# Side-chain swaps in a nanobody against a DUF2325 domain

Target, a DUF2325 domain-containing protein from Bacillota: MSIVVIGGDHLGSIEKNLYAVGVQELTHISGRNSPAKAKLAISKKTDAVLVLTDYINHNTAAMAKNLAKAHSIPLIFAKRSWTSVAEKLKSEGIIGR

Starting nanobody (VHH): QVQLVESGGGLVQPGGSLRLSCAASRSLSSFLIMGWYRQAPGKERESVASHNGAGYIDYADSVKGRFTISRDNAKNTVYLQMNSLKPEDTAVYYCTTMDRRTYDISWGQGTQVTVSS

Co-folded model of the target and the binder:
């Protein structure tokens, strides 16, 4: 499973927990400087795009929305906490439990 | 449907100041993100400032230290304080929001800012 995470400066425990629930490839793009990096990271192999809402600007959130739609990839918005991320990924059927 | 009405634009000399206002038809708490964009003639629309509901604020490098985004929740209004204005700040300034629940993006009609000697 391949997930692109957009937003925040760092993932903290979210990264470790994503690998623990079955994510095999994880790409993190900070919310500030990376429209080109997001375009390169999001591909037909991407299973979901996760946007962290606590530390994201409008331009990056809008770009993530447009890219996910263009590639028909699930787009998930969550707060920067494992509890919020896990609940959203479960509710969207990206991870089991 | 969200209505966004910008005001406070005008003509100002280089080094001057303006404060833009964006009155929203709903509580600001209903937005995930609020922001300001600008578009100069013949150029692409560019992000200027962004404020999310958790207090995260981001500015374009070209305006850092000169522009300040703020909000007044009681008035459902977002502000852009623009200081030390330069001719390259001349543009139409747009208020924008992203809905917290639907992630729909809304735009105002814009207010003209002209900086010239």
């Amino acid at each position: 499973m391949s997930i692109v995470v957009i937003g925040g400066d760092h993932l903290g425990s979210i990264e470790k927990n994503l690998y623990a629930v079955g994510v095999q490839e994880l790409t993190h793009i900070s919310g500030r400087n990376s429209p080109a990096k997001a375009k390169l990271a999001i591909s037909k192999k991407t299973d979901a795009v996760l946007v962290l809402t606590d530390y994201i600007n409008h331009n990056t959130a809008a770009m993530a929305k447009n890219l996910a739609k263009a590639h028909s990839i699930p787009l998930i918005f969550a707060k920067r906490s494992w509890t919020s991320v896990a609940e959203k990924l479960k509710s969207e059927g990206i991870i089991g439990r | 449907q969200v209505q966004l009405v910008e005001s406070g634009g005008g003509l100002v000399q280089p080094g001057g100041s303006l404060r833009l206002s964006c009155a929203a038809s709903r509580s600001l708490s209903s937005f995930l993100i609020m922001g300001w964009y600008r578009q100069a003639p013949g150029k692409e629309r560019e992000s200027v400032a962004s404020h999310n509901g958790a207090g995260y604020i981001d500015y374009a490098d070209s305006v850092k230290g000169r522009f300040t985004i703020s909000r007044d929740n009681a008035k459902n209004t977002v502000y852009l304080q623009m200081n030390s204005l330069k001719p390259e700040d001349t543009a139409v300034y747009y208020c924008t929001t992203m809905d917290r629940r639907t992630y729909d993006i809304s735009w105002g009609q814009g207010t003209q800012v002209t900086v010239s000697s």

The target site centres on a loop, T53 to N57, and the helical residues H58, N59, A61, A62 and K65. Strand residue F77 and loop residues G31 and R32 complete it. The nanobody meets this surface with all three CDRs and with framework residues Y37 and S47.

Both chains are numbered sequentially, not by an antibody scheme, and every swap is in the binder. All structures and binding outcomes here are computed estimates, and none has been measured. The starting design is the first lead.

## Step 1: S50D + Y56S

The predicted outcome of S50D + Y56S is a large loss of binding. In CDR2, S50 lies against target N57 and hydrogen-bonds to the backbone of H58, while Y56 covers target Y55 and I56. The variant cannot be placed reliably. Either the added charge or the missing ring could be responsible.

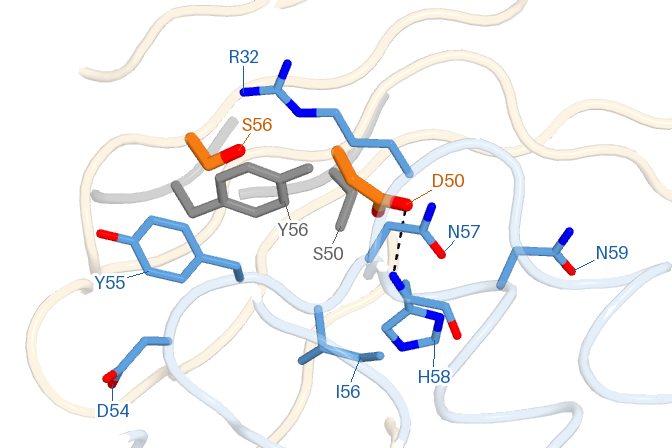
S50D and Y56S near target Y55, I56, N57 and H58, with old side chains gray, new ones orange and target residues blue. Dashes in these pictures mark polar contacts in a single prediction; the discussion ignores those that don't recur across predictions.

## Step 2: L32F + T96S

For L32F + T96S, computed binding falls far below the current lead. L32 in CDR1 rests on target T53 and F77, and T96 in CDR3 both touches and hydrogen-bonds to target H58. Phenylalanine adds bulk and serine removes a methyl group, but with no dependable pose their effects cannot be separated.

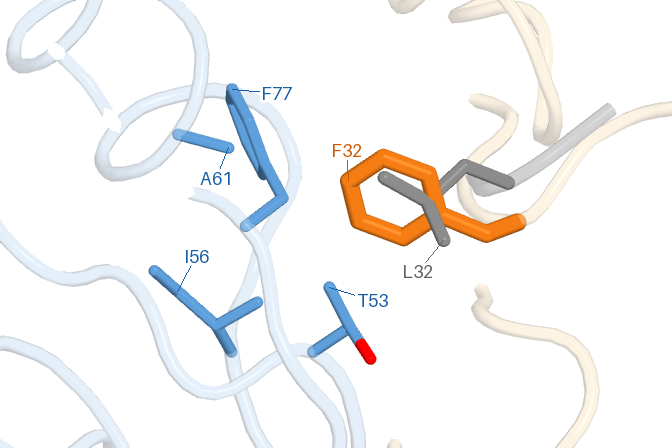
L32F with target T53, I56, A61 and F77.

## Step 3: T97W

The model suggests that T97W leaves affinity much lower than before. T97 in CDR3 only grazes target H58, yet replacing it leaves the docking uncertain. The large indole may disturb the loop that positions its neighbours, T96 and M98.

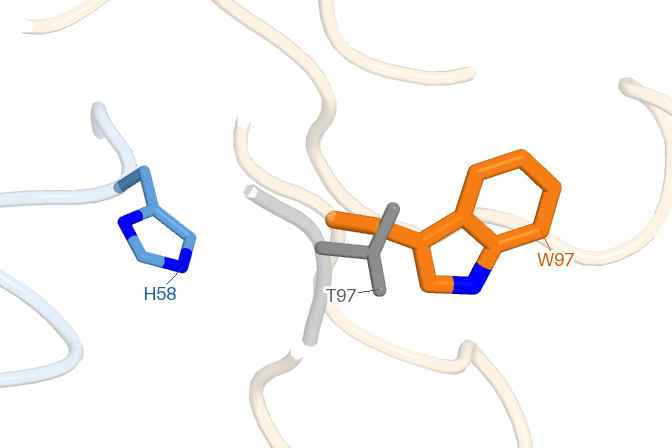
T97W beside target H58.

## Step 4: Y103H

Of the current lead and the Y103H variant, the better predicted binder is the variant, which takes the lead. Both tyrosine and histidine at this CDR3 position lie against target F77 and hydrogen-bond through their backbone to target K65. A smaller ring evidently suffices, although these unchanged contacts do not explain the gain.

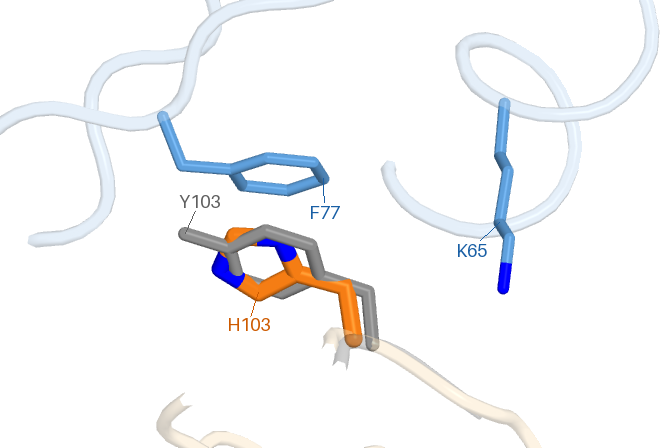
Y103H with target K65 and F77.

## Step 5: H103D

H103D brings a steep drop in predicted binding, and no convincing pose emerges. Aspartate could still offer its backbone to target K65, but it replaces the ring beside target F77 with a small, charged group. Since tyrosine and histidine both work here, a ring probably suits this hydrophobic neighbour.

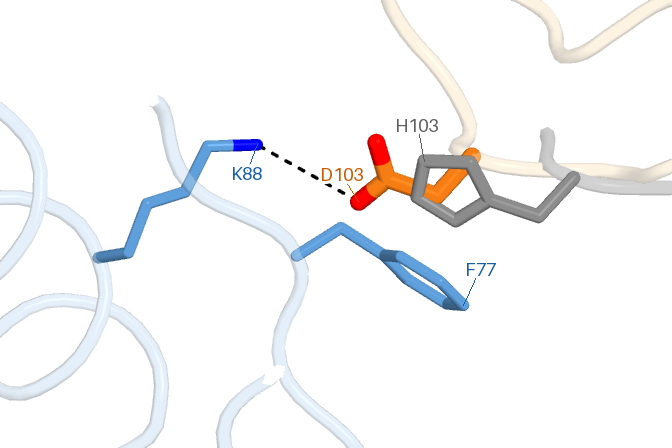
H103D with target F77 and K88.

## Step 6: T96I + M98N

With T96I + M98N, modelled binding is far weaker than the current lead's. Isoleucine lacks the hydroxyl that T96 offers target H58. Asparagine shortens and polarises M98, which lies across target A61 and F77. Either change could account for the failure to dock reliably.

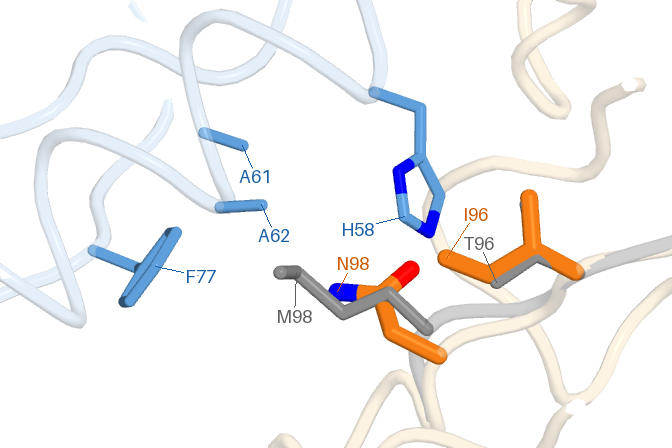
T96I and M98N, laid onto the earlier design's pose, with target H58, A61, A62 and F77.

## Step 7: L32Y + I105Y

The model puts affinity much lower after L32Y + I105Y. L32 contacts target T53 and F77, while I105 in CDR3 contacts target H58 and A62. Both aliphatic side chains become larger aromatic ones, and the pose is no longer trustworthy. Crowding at either site is plausible.

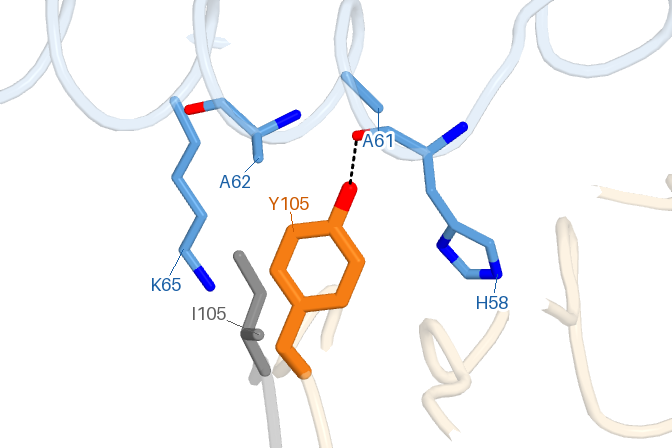
I105Y with target H58, A61, A62 and K65.

## Step 8: Y56L + T96M

Between the current lead and Y56L + T96M, the lead is predicted to bind far better. Leucine removes the flat ring over target Y55 and I56, and methionine gives up the hydroxyl that bonds to target H58. Both replacements are hydrophobic, yet they yield no credible complex.

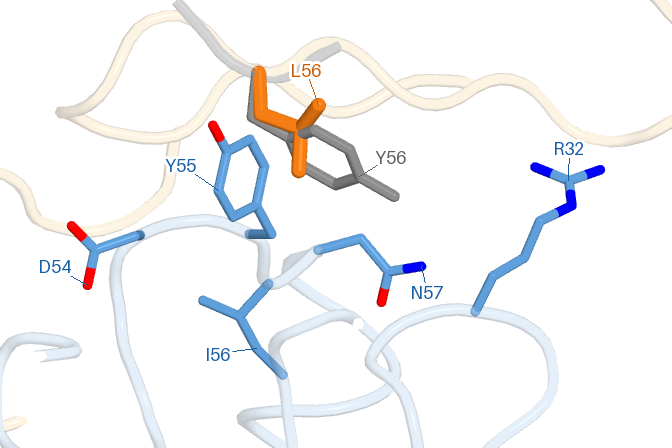
Y56L, laid onto the earlier design's pose, near target Y55, I56 and N57.

## Step 9: N52I

The computed outcome of N52I is a large loss. N52 in CDR2 hydrogen-bonds to the backbone of target T53 and D54. The variant has no settled pose, probably because isoleucine is similar in size but cannot satisfy those polar backbone groups.

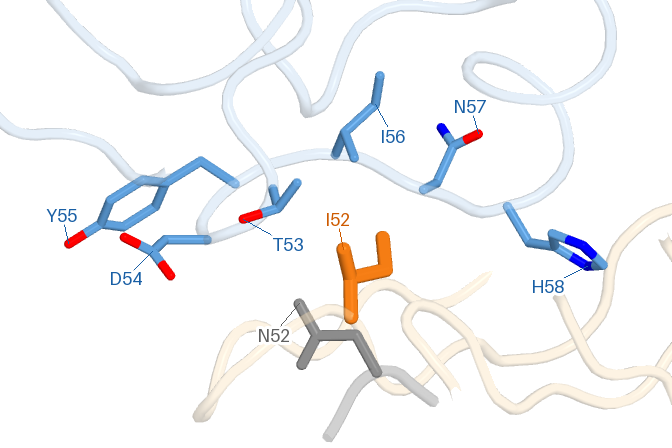
N52I beside the target stretch from T53 to H58.

## Step 10: S50T + T97A

S50T + T97A falls well short of the current lead in predicted binding, a large loss. Threonine keeps the hydroxyl of S50 but adds a methyl near target N57 and H58. Alanine trims T97, which has little contact with the target. The docking becomes uncertain, and neither swap can be singled out.

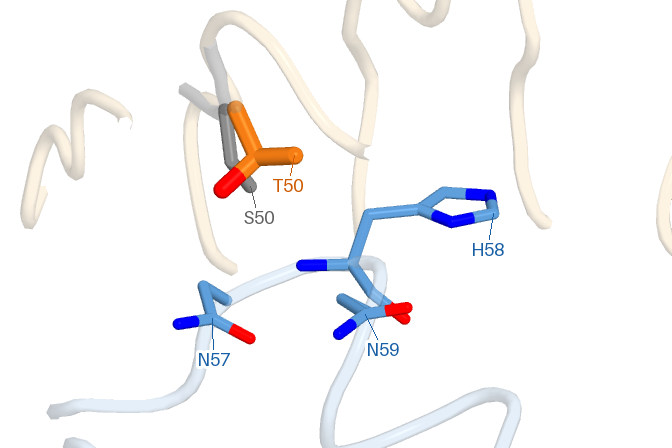
S50T, laid onto the earlier design's pose, with target N57, H58 and N59.

## Step 11: I33T + G53I

The model suggests that I33T + G53I raises affinity, and this variant becomes the current lead. In CDR1, I33 only rested against target N57 and H58, whereas T33 touches H58 and hydrogen-bonds to it. Position 53 in CDR2 has no lasting target contact as either residue.

Binder N52 gains a bond to the backbone of target I56, and binder A54 meets target D54. Binder Y37 loses its bonds to target H58 and the N59 backbone, and binder D58 stops resting on target N57. The new hydroxyl is an attractive explanation, but I53 might also help by reshaping CDR2.

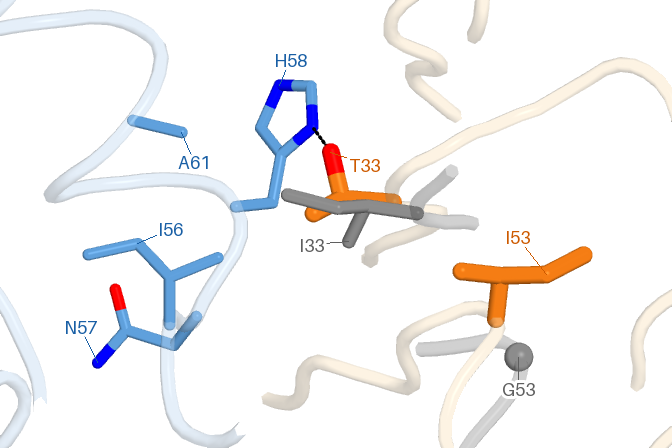
I33T and G53I with target I56, N57, H58 and A61.

## Step 12: T96S + I105A

Against the current lead, T96S + I105A is predicted to bind far less well. S96 keeps the hydrogen bond to target H58 but loses the close packing, and A105 no longer reaches target A62. H58 also exchanges its bond with binder T33 for one with binder Y37. Preserving a hydroxyl seems insufficient when nonpolar contact with the helix is stripped away.

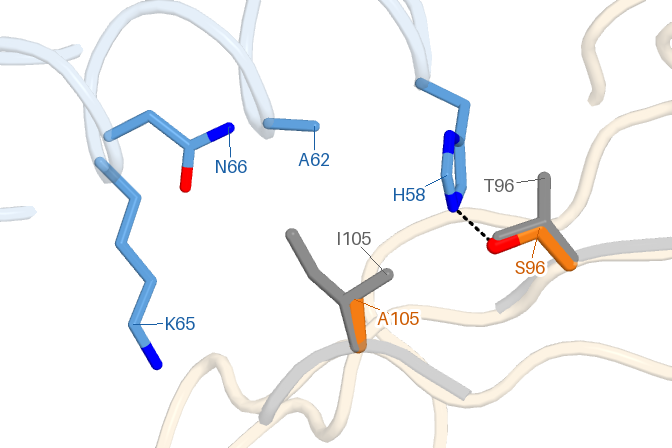
T96S and I105A with target H58, A62, K65 and N66.

## Step 13: S50T + T96W

S50T + T96W produces a large computed loss, with no reliable placement on the target. S50 and T96 hydrogen-bond to the backbone and side chain of target H58, respectively. Enlarging both may leave that histidine too little room.

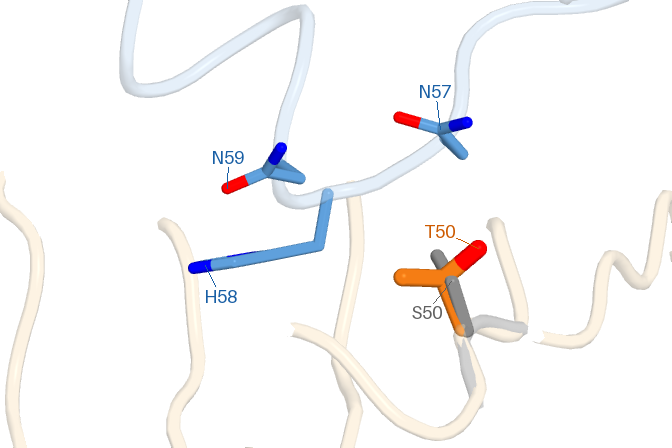
S50T, laid onto the earlier design's pose, beside target N57, H58 and N59.

## Step 14: T33E + S50A

Modelled binding of T33E + S50A is far below that of the current lead. Both swaps remove hydroxyls that bond to target H58, and glutamate also brings length and charge. No firm pose is found, consistent with H58 needing compact polar partners.

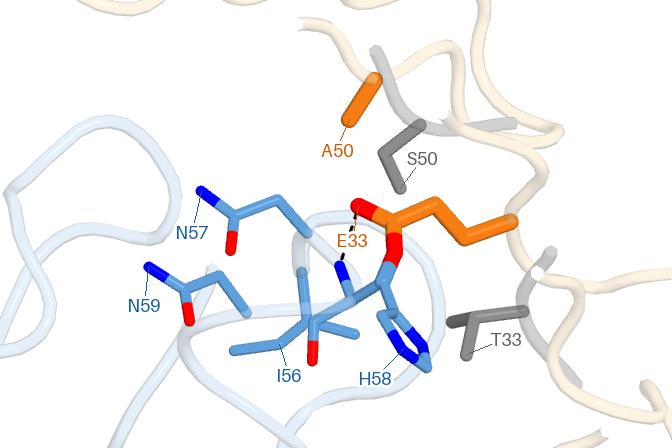
T33E and S50A with target I56, N57, H58 and N59.

## Step 15: Y56R

The model suggests that Y56R leaves affinity lower than before. Arginine stays against target Y55 and adds a hydrogen bond to its backbone, while binder D58 regains packing with target N57. However, the tyrosine's contact with target I56 disappears. In this background, the new interactions apparently do not repay that loss.

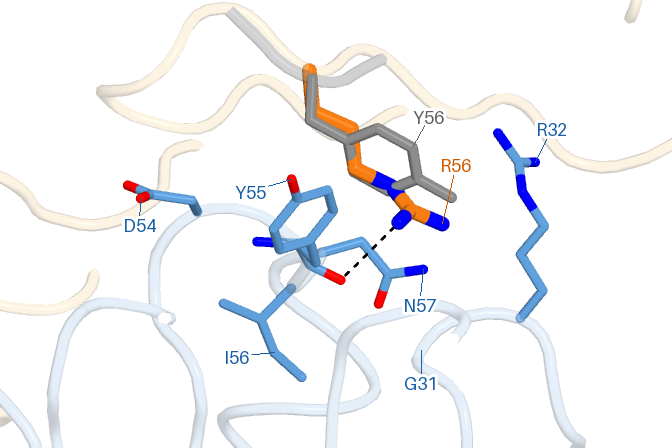
Y56R near target D54, Y55, I56 and N57.

## Step 16: T33N + M34Q

Of the current lead and T33N + M34Q, the lead is the better predicted binder. N33 still hydrogen-bonds to target H58 but leans on I56 instead, and Q34 in CDR1 loses the faint contact M34 had with H58.

The pose shifts. New bonds form from binder Y37, R45 and D58, but binder L32 leaves target F77, S47 leaves target N59, and Y37 loses its bond to N59. Keeping the hydrogen bond at position 33 does not guarantee the same fit.

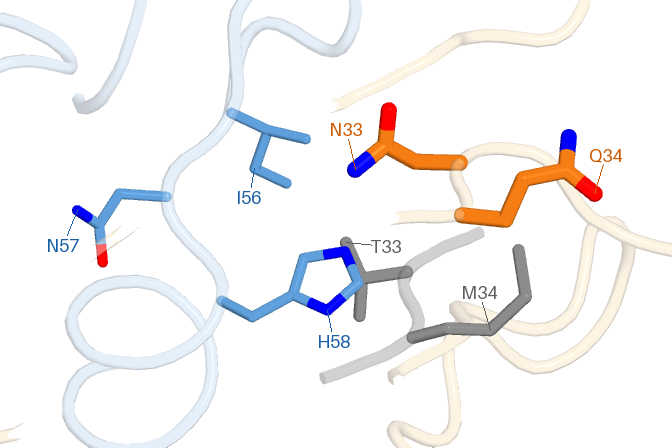
T33N and M34Q with target I56, N57 and H58.

## Step 17: A54N + Y56R

The predicted outcome of A54N + Y56R is an improvement, and the variant becomes the current lead. In CDR2, A54 merely touched target D54, whereas N54 hydrogen-bonds to its backbone and lies against target Y55. R56 and binder N52 also contact Y55. Binder L32 and T33 now reach target I56, which position 56 has released, although binder D58 loses its bond to target N57.

Y56R alone was unfavourable on the same lead in step 15, so A54N makes the difference, plausibly by securing the target loop. Whether it would help without R56 is untested.

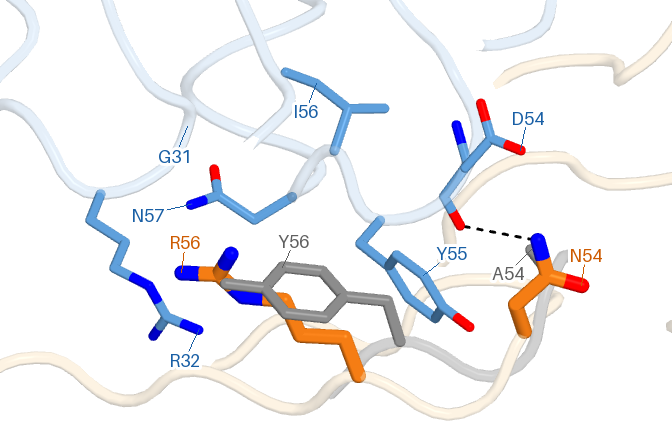
A54N and Y56R near target D54, Y55, I56 and N57.

## Step 18: S50R

For S50R, predicted binding is far weaker than the current lead's. Serine sat against target N57 and bonded to the H58 backbone. Arginine reaches instead to target Y55 and the backbones of G31 and I56, forming new hydrogen bonds as the pose shifts. Binder Y37 and R45 gain bonds too, but L32 and T33 come away from target I56, and T33 loses its packing with H58. The long side chain seems to win its contacts by displacing a better arrangement.

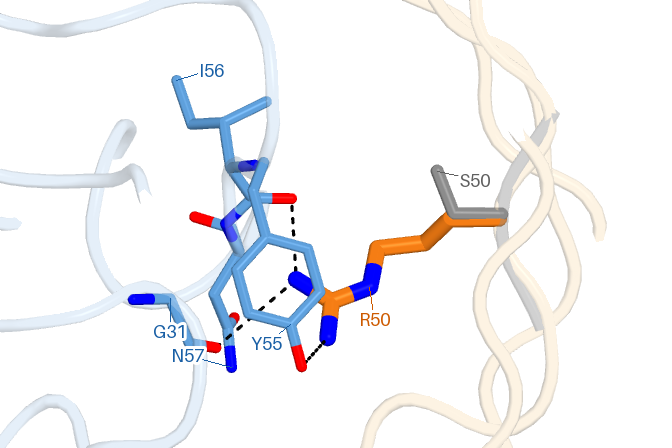
S50R, with the old binder laid onto the new pose, near target G31, Y55, I56 and N57.

## Step 19: T33S + T96I

The model gives T33S + T96I much lower affinity and no dependable pose. T33 touches target I56, N57 and H58, and both threonines hydrogen-bond to H58. Serine keeps the hydroxyl without the methyl, while isoleucine keeps the branching without the hydroxyl. The histidine may need both features.

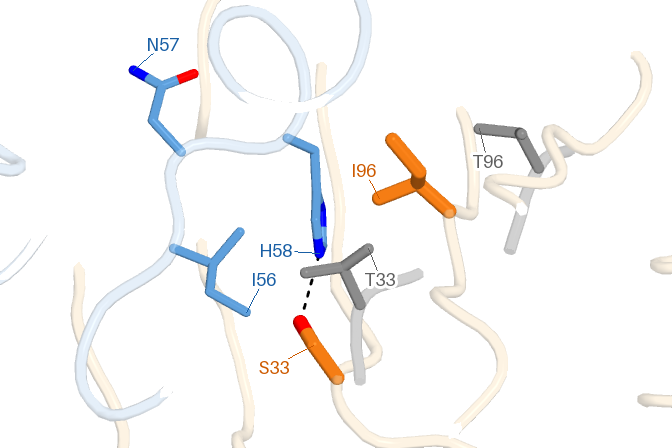
T33S and T96I with target I56, N57 and H58.

## The final design

The best design is the lead from step 17. It carries I33T + G53I + A54N + Y56R + Y103H, has a confidently modelled interface, and is predicted to bind far better than the start.

Final nanobody: QVQLVESGGGLVQPGGSLRLSCAASRSLSSFLTMGWYRQAPGKERESVASHNINGRIDYADSVKGRFTISRDNAKNTVYLQMNSLKPEDTAVYYCTTMDRRTHDISWGQGTQVTVSS

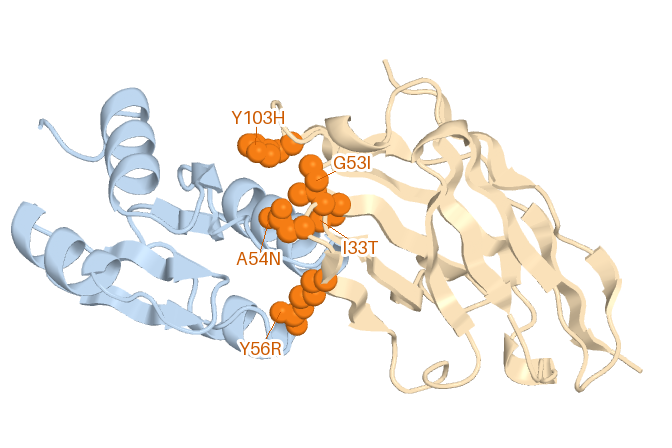
The whole final complex, with the target pale blue, the binder pale orange and side chains that differ from the start as orange spheres.

## What this target wants from a binder

Around target H58, the predictions favour small hydroxyl-bearing side chains: binder T33, S50 and T96. Every variant replacing S50 or T96 fares far worse, though nearly all carry a second swap. Framework Y37 and S47 support neighbouring target N59.

Along the target's T53 to N57 loop, they favour amides that can bond to backbone, namely binder N52 and N54. R56 lies against target Y55 and is supported only together with N54.

The remaining contacts are largely nonpolar: binder L32 against target T53 and I56, M98 against A61 and F77, and I105 against A62. Position 103 appears to need a ring beside target F77, with histidine preferred to tyrosine.

The predictions argue against arginine at binder position 50, isoleucine at 52, tryptophan at 97 and aspartate at 103. They also caution against gaining hydrogen bonds at the expense of close packing around target I56 and H58.